Target, the transcriptional repressor NrdR from Bacteria (possibly one domain of it): MVVTTRCGVMKCPFCANDETSVLESRVSEDGQSLRRRRECDKCQKRFTTFERVEGPTIFVIKRDGSRQPFDRRKIISGTVKSFDKRPVSVEAITQLADDVEREVRRKEVSEITSRAIGKMVLKRLKAIDKVTWLRFASVYFELNDINEFEKLIDKLSS
Starting binder, a 93-residue minibinder: IEELLKKLNELFEIYNRLARQYDFVEDAYDYIKEDVEENEKNGIDDEDLKREFKQAKRWLRQLKRLMRRAERVIARTQGEIIIAVAMEKILKQ

Predicted starting complex, target first:
Amino acid sequence: MVVTTRCGVMKCPFCANDETSVLESRVSEDGQSLRRRRECDKCQKRFTTFERVEGPTIFVIKRDGSRQPFDRRKIISGTVKSFDKRPVSVEAITQLADDVEREVRRKEVSEITSRAIGKMVLKRLKAIDKVTWLRFASVYFELNDINEFEKLIDKLSS
Amino acid sequence: IEELLKKLNELFEIYNRLARQYDFVEDAYDYIKEDVEENEKNGIDDEDLKREFKQAKRWLRQLKRLMRRAERVIARTQGEIIIAVAMEKILKQ
């Protein structure tokens, strides 16, 4: 059964005119996104659009059991503190996030734990910068909370 | 006896978590140690790497101490279970 849907039109972000011309199209190096340079037929201003395949929604199961949609931006934000004052480029951080997203989607699952994602990040950081890798690992392995284990052992010893 | 078995299971879980942390930090310590020694040989000063190396050493000492403590509490709890079983047999005579 073929479902006919009404196609939307891309409006100019400056004047909202719905007639724009494509000046240039380029496919990304990995073949997964399409960059187009456009010009508004009314105001003559130029802008760039990006088109990529929308994948199925994957949910991330957090340590507390809550669920959040997968968002590659959270991988970037989650590693930012570990890169503080390190000689690591924005491109390397962006590539890390892309590589992790690709690995997640390759598993073809609807749900994945945040711990599994963290393991993917940790593995890749090792090749990028050892200090960043260890800083991230300290959070991943909860190494700053070792004193909490002492309290648990003390409670169980009485 | 059931309460003691529950405590023992919790202690094993804690020990296994500590062991996983210890294994990682030990590997990281060895991995970073090579870079720290090479930097010292070549006169390179990377303060961030030295700080992380010292932190890894501190974590190893803390984890080893906690694992030893957990082992002692496990051994004591196992002994308490043995005594509790023996006492139940005596009371059922």

NrdR represses the genes for ribonucleotide reductase in bacteria. The binder lay against a mostly helical face of it. The middle of that face was greasy, with target residues W133, L134, A137, F141, L143, I146, F149, I153 and L156. Basic target residues (R86, K126, K130, R135) sat toward one end, and acidic ones (E142, E150, D154) lay along the rest. The binder covered this face with two helices. Helix 1 ran from K7 to D35 and helix 2 from D48 to R76, with D46 in the loop before helix 2. Everything below, structures and outcomes alike, was computed by a model that scores interfaces; nothing was measured. The starting binder was the first reference, and each design was compared with the reference of its moment.

In this binder, L11D, L18V, L63A and R65I together were predicted to reduce binding by a large margin, and the reference stayed. In the reference, L11 met target L156, L18 met F149, L63 met I146, and R65 formed a salt bridge with E150. The model found no reliable placement for the new design, so no new contacts can be read. One likely problem was D11, which put a charge where leucine had met leucine.

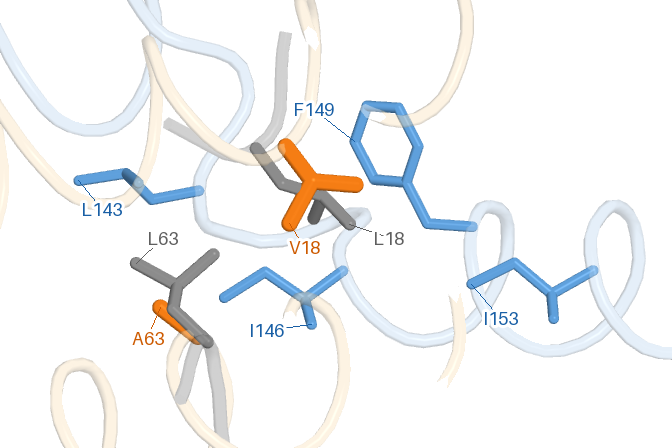
Close-up of L18V and L63A laid onto the earlier design's pose, with the old side chains gray, the new ones orange, and target residues L143, I146, F149 and I153 blue. These views use one predicted model apiece and draw its polar contacts as dashes; the description keeps to bonds found in a majority of the models.

Predicted binding verdict for F24L with L63Q: much worsened, so the reference was kept. F24, on helix 1, had rested against target W133, L134, A137 and F141, while L63 on helix 2 touched I146. The binding pose was lost in the model. Leucine is smaller than phenylalanine and has no aromatic ring, so it probably filled the space among those four residues less well, though the polar Q63 may have contributed.

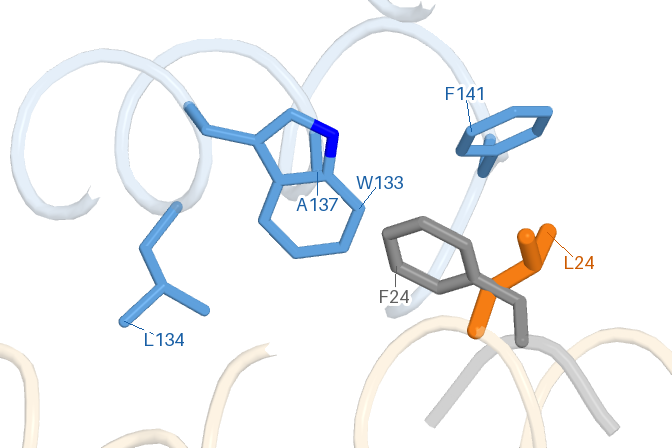
Close-up of F24L beside target residues W133, L134, A137 and F141.

As a result of E52K and Q62L, predicted affinity decreased sharply, and neither replacement was carried forward. E52, on helix 2, had packed on target L134 and paired its negative charge with R135. Q62 had only grazed I146 and N147. The model could not dock this design with any confidence. The lysine probably hurt by setting a positive charge near the positive R135.

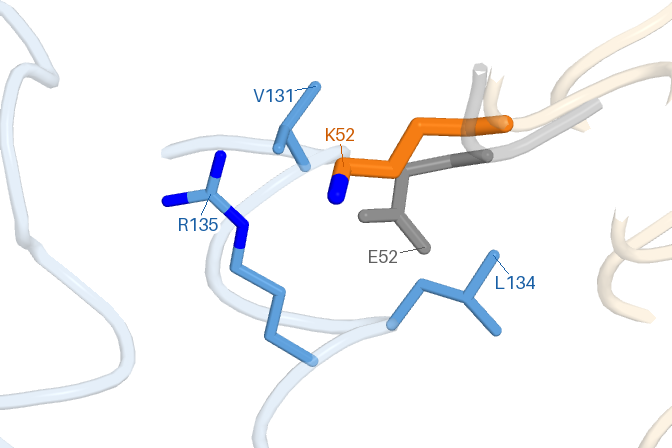
Close-up of E52K laid onto the earlier design's pose, with target residues V131, L134 and R135.

The design with L11E, D35E, R65Y and R69F was built from the same reference and was predicted to be a far weaker binder, so the reference stood. L11 had packed on target L156, and D35 had formed a salt bridge with K130. R65 had paired with E150, and R69 with both E150 and D154. No trustworthy arrangement came out for the new side chains. Tyrosine at 65 could not replace the arginine's charge opposite E150, which may be part of the reason.

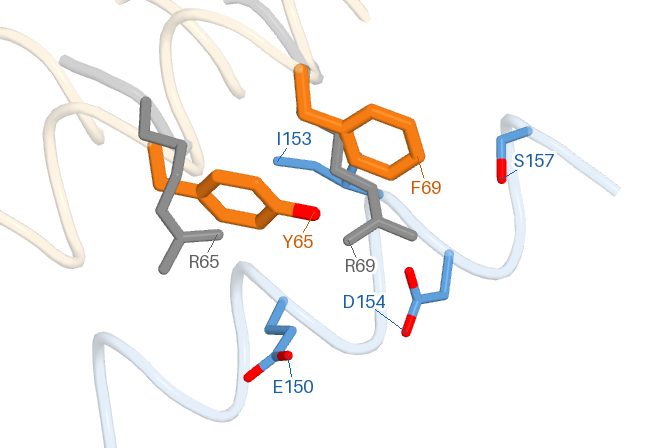
Close-up of R69F and R65Y beside target residues E150, I153, D154 and S157.

In the design with R17D, F24I, D46Q and E52R, the predicted interaction with the target was greatly weakened, and the reference did not change. R17 had formed a salt bridge with target E142 and packed on F149. F24 had sat among W133, L134, A137 and F141. D46 and E52 had paired with R86 and R135. The modelled complex fell apart. Two acids facing target arginines were gone, one of them replaced by another arginine, and that probably counted against the design.

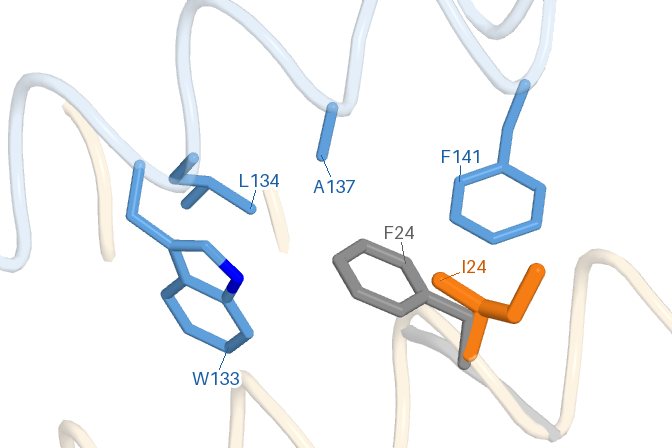
Close-up of F24I laid onto the earlier design's pose, with target residues W133, L134, A137 and F141.

In silico, E10F, L11F, A28G and Y31W together should lower affinity for the target by a large amount, and the reference was retained. All four lie on helix 1. E10 and L11 had touched target L156, A28 had touched W133, and Y31 had packed on K126, K130 and W133. The model offered no dependable pose. The old contacts do not explain so large a loss, and the four replacements were not tested apart.

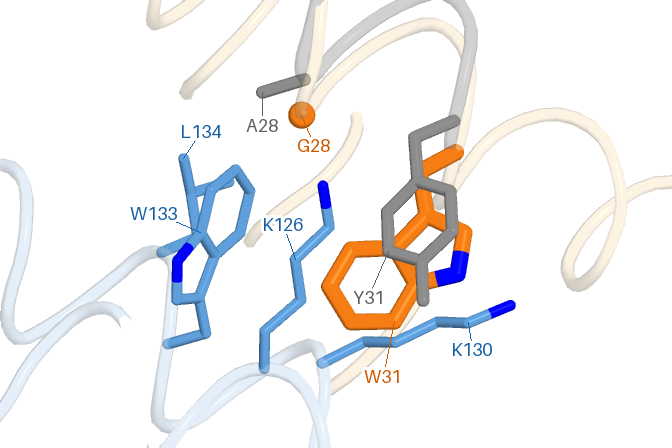
Close-up of Y31W and A28G beside target residues K126, K130, W133 and L134.

In this binder, L49I and W59I were predicted to reduce binding strongly, leaving the reference in place. Both residues are on helix 2. L49 had packed on target V131. W59 had covered S138, L143 and I146, and its side chain had hydrogen-bonded to the backbone of L143. The predicted placement became unreliable. Isoleucine is much smaller than tryptophan and cannot form that hydrogen bond, a likely cost of W59I.

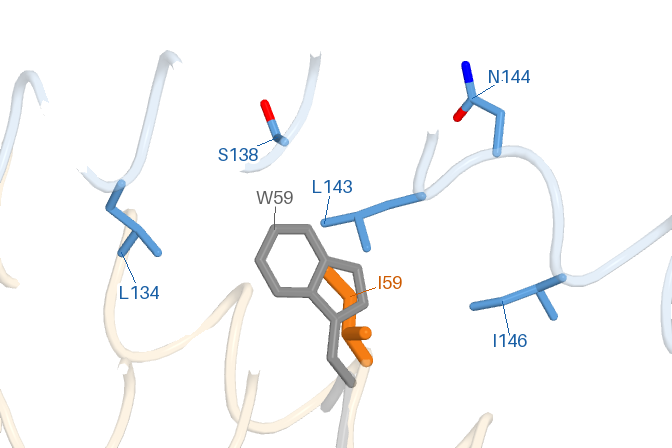
Close-up of W59I beside target residues L134, S138, L143, N144 and I146.

Predicted binding verdict for R17A, D35V, D48L and A70S: far worse, with nothing carried forward. R17 had paired with target E142, D35 with K130, and D48, at the start of helix 2, with both R86 and R135. A70 had packed on I153. Again the model lost the complex. Three charged side chains became uncharged ones, and leaving the target's basic residues without their acidic partners probably did much of the harm.

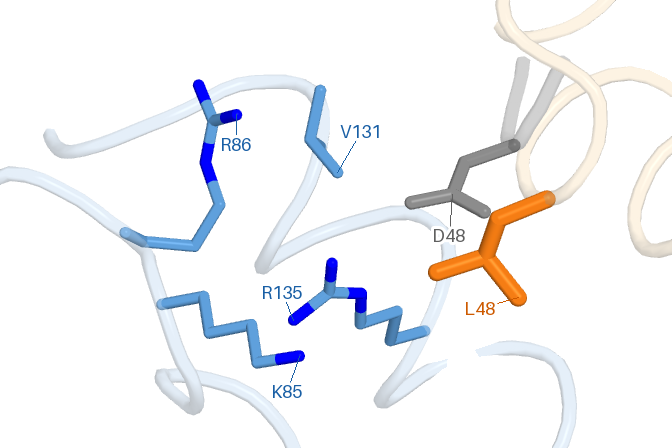
Close-up of D48L beside target residues K85, R86, V131 and R135.

As a result of F24L and E52K, predicted affinity dropped heavily, and the reference remained. Each replacement had appeared before with a different partner; here they were alone together. F24 had met target W133, L134, A137 and F141, and E52 had met L134 and R135. No confident docking was recovered. A smaller side chain at 24 and a reversed charge at 52 are both plausible causes, but this pairing cannot separate them.

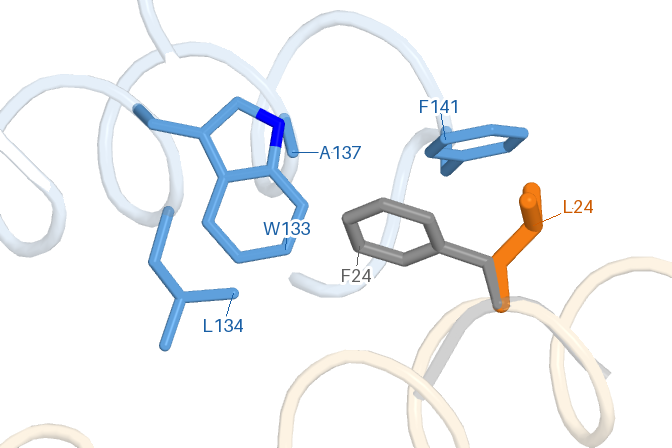
Close-up of F24L laid onto the earlier design's pose, with target residues W133, L134, A137 and F141.

The design with A56I and L66V was built from the reference, and toward the target it was predicted to be the stronger binder. It became the new reference. A56, on helix 2, had made no steady contact, while I56 reached target L134. V66 kept the contacts of L66 with I146 and E150. Elsewhere F24 now touched L143, I32 touched K130, and V73 touched I153. The added greasy contact from I56 may explain the gain, though the two replacements were not tested separately.

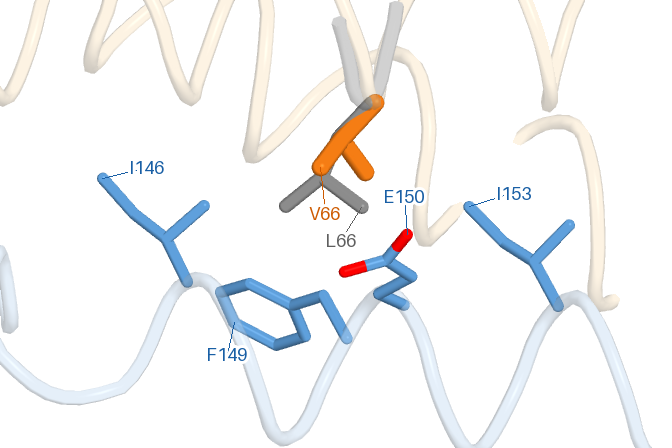
Close-up of L66V beside target residues I146, F149, E150 and I153.

In the design with R65E and A70L, the predicted interaction with the target was weakened, and the reference was kept. R65 had formed a salt bridge with target E150, but E65 made no steady contact. L70 still packed on I153, as A70 had. Contacts from I14 to I153 and from V66 to I146 were lost, as was a hydrogen bond between Q62 and N147. Two negative charges, E65 and target E150, probably repelled each other.

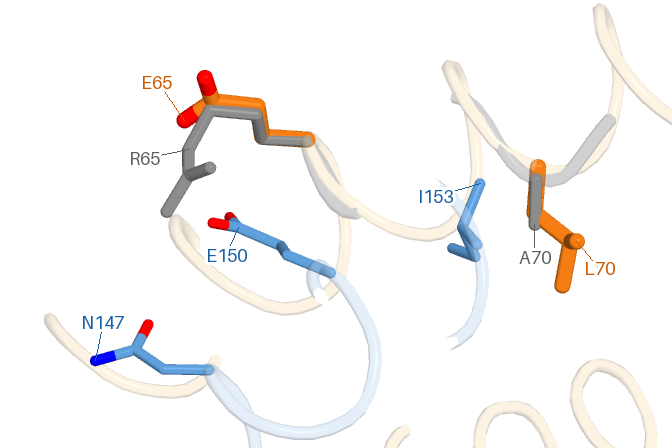
Close-up of A70L and R65E beside target residues N147, E150 and I153.

In silico, L11H with R65Q should lower affinity for the target by a wide margin, and the reference held. H11 still packed on target L156, but Q65 lost the salt bridge to E150 and found no steady partner. The Q62 hydrogen bond to N147 also went, along with V66 on I146 and A70 on I153. A neutral glutamine cannot pair its charge with E150 as arginine did, which may account for part of the drop.

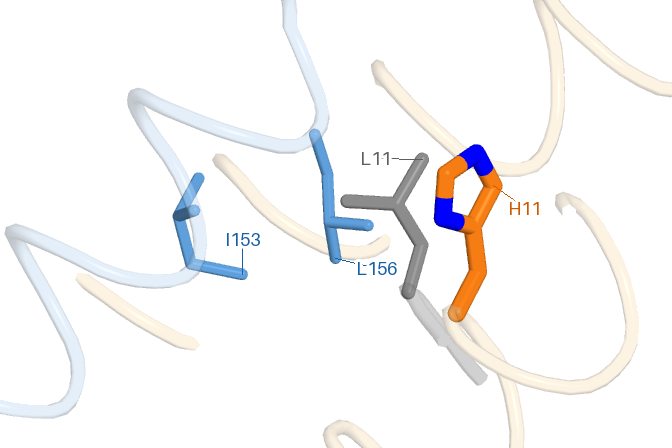
Close-up of L11H beside target residues I153 and L156.

In this binder, L63A and R69E were predicted to leave binding about the same, and the reference was not replaced. A63 hardly met target I146. E69 kept its contact with I153 but lost the salt bridges that R69 had made with E150 and D154. F24, I56 and W59 each lost a contact, on L143, L134 and S138. In exchange, R17 paired with D145, L18 reached I146, and F24 reached L122. These gains may have offset the losses.

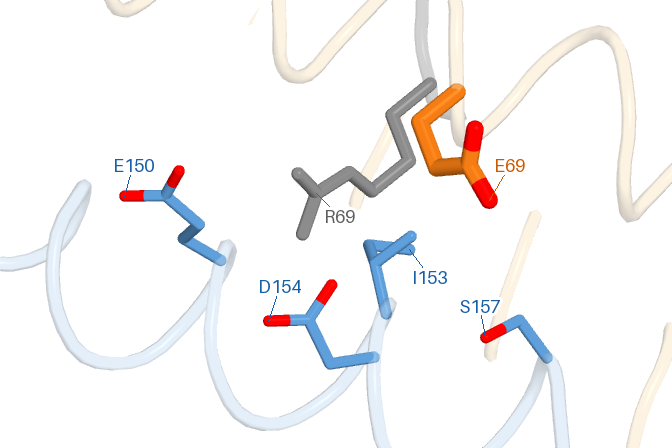
Close-up of R69E beside target residues E150, I153, D154 and S157.

Predicted binding verdict for R20Y with E52Q: roughly steady, so the reference stayed as it was. R20, on helix 1, had sat near target R115, which carries the same charge; Y20 packed on F141 instead. Q52 lost the salt bridge to R135 but still packed on L134, and also on V131. The new aromatic contact at 20 may have made up for the lost charge pair.

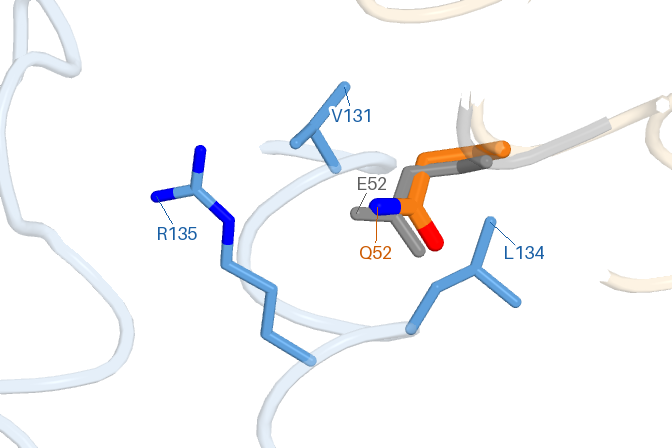
Close-up of E52Q beside target residues V131, L134 and R135.

As a result of L18M and Y31T, predicted affinity decreased by a large amount, and both were dropped. M18 kept target F149 and added I153. T31 still touched K126, K130 and W133, with a hydrogen bond to K126. D46 gained a salt bridge with R86, and L63 a contact with F149. On the other side, I14 lost I153, F24 lost L143, and R17 lost its salt bridge with E142. These modest changes do not explain so large a fall.

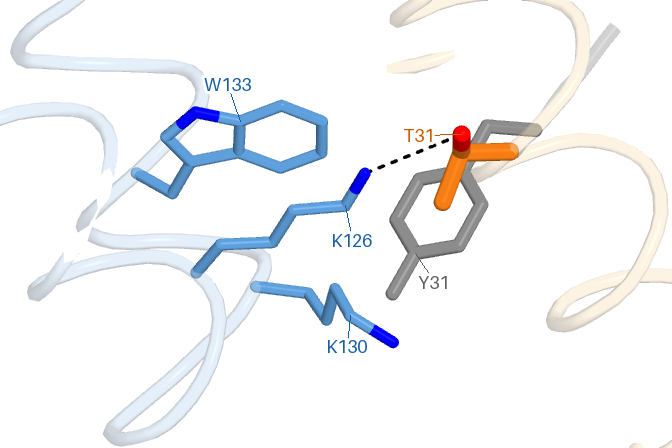
Close-up of Y31T beside target residues K126, K130 and W133.

The design with R20F, Q21L, Y31M and I32F was built from the reference, and it was predicted to be the stronger binder, so it became the reference in turn. F20 packed on target F141, where R20 had only sat near R115. L21 gave up side-chain hydrogen bonds to the backbone of F141 and E142, but packed on F141, L143 and F149. M31 kept K126 and W133 and lost K130. F32 added V131 to K130, W133 and L134. R17 exchanged its salt bridge with E142 for a hydrogen bond to the backbone of F141. The larger greasy surface on helix 1 probably helped, with no single replacement isolated.

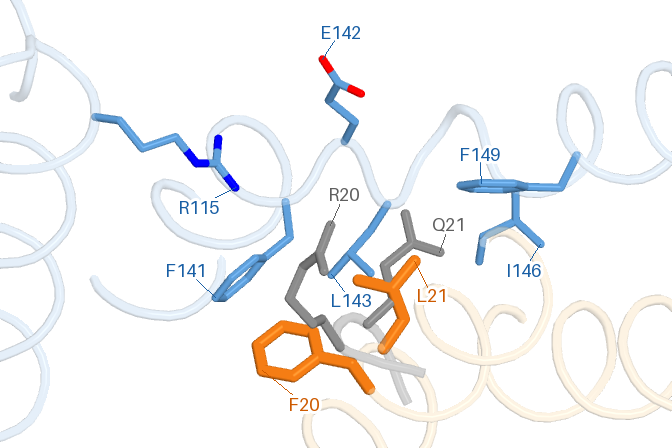
Close-up of Q21L and R20F beside target residues R115, F141, E142, L143, I146 and F149.

In the design with E10R, D46E, I56T and V73T, the predicted interaction with the target was largely preserved, and the reference was unchanged. R10 still packed on target L156, and E46 kept the salt bridge with R86. T56 scarcely met L134, and T73 kept I153 but lost S157. R69 gained a salt bridge with E150, and L11 a contact with I153, while R17 lost its hydrogen bond to F141 and F24 its contact with L143. Small gains and losses may have cancelled out.

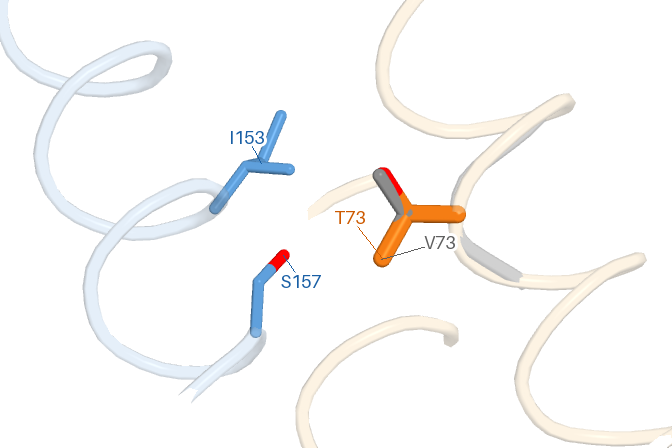
Close-up of V73T beside target residues I153 and S157.

The best design overall was therefore the one that combined A56I and L66V with R20F, Q21L, Y31M and I32F. It was predicted to bind far more strongly than the starting binder: IEELLKKLNELFEIYNRLAFLYDFVEDAYDMFKEDVEENEKNGIDDEDLKREFKQIKRWLRQLKRVMRRAERVIARTQGEIIIAVAMEKILKQ

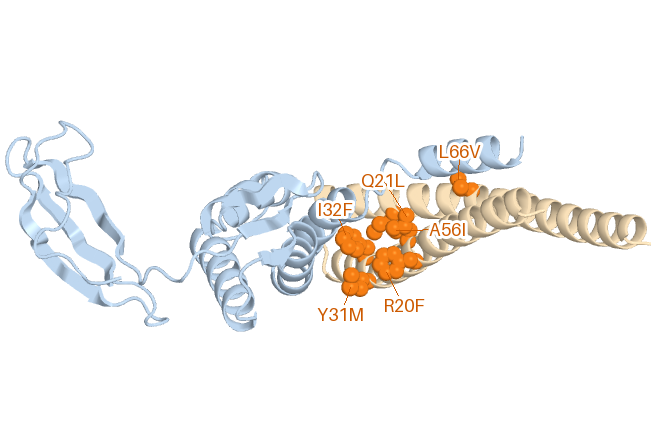
The whole final complex, with the target pale blue, the binder pale orange, and the side chains that differ from the start shown as orange spheres.

The predictions favor a binder that is greasy in the middle and charged where the target is charged. Nearly every lesson here comes from replacements made together, so each is a tendency and not a proof.

On helix 1, position 24 favored phenylalanine against target W133, A137 and F141, since every design with leucine or isoleucine there fared far worse. Position 11 favored leucine near L156; acids, phenylalanine and histidine all appeared in much weaker designs. Positions 20, 21, 31 and 32 accepted large greasy side chains (F, L, M, F) over F141, L143, W133 and L134. At 31, tryptophan and threonine appeared only in weaker designs.

On helix 2, W59 looked worth keeping for its broad contact around L143 and I146, though only one design tested it. Isoleucine at 56 was part of a gain, and threonine there was tolerated. Arginine at 65 was the clearest charge preference: isoleucine, tyrosine, glutamate and glutamine all came with losses, which suits a partner for target E150. Position 69 was more forgiving, as glutamate there passed in one design.

Near target R86, K130 and R135, acids at 46, 48 and 35 suited the site. Glutamate also served at 46. At 52, glutamate or glutamine was acceptable, while lysine and arginine appeared only in much weaker designs. What to avoid, then, is positive charge facing R135, negative or neutral side chains facing E150 from position 65, and small replacements for the large side chains at 24 and 59.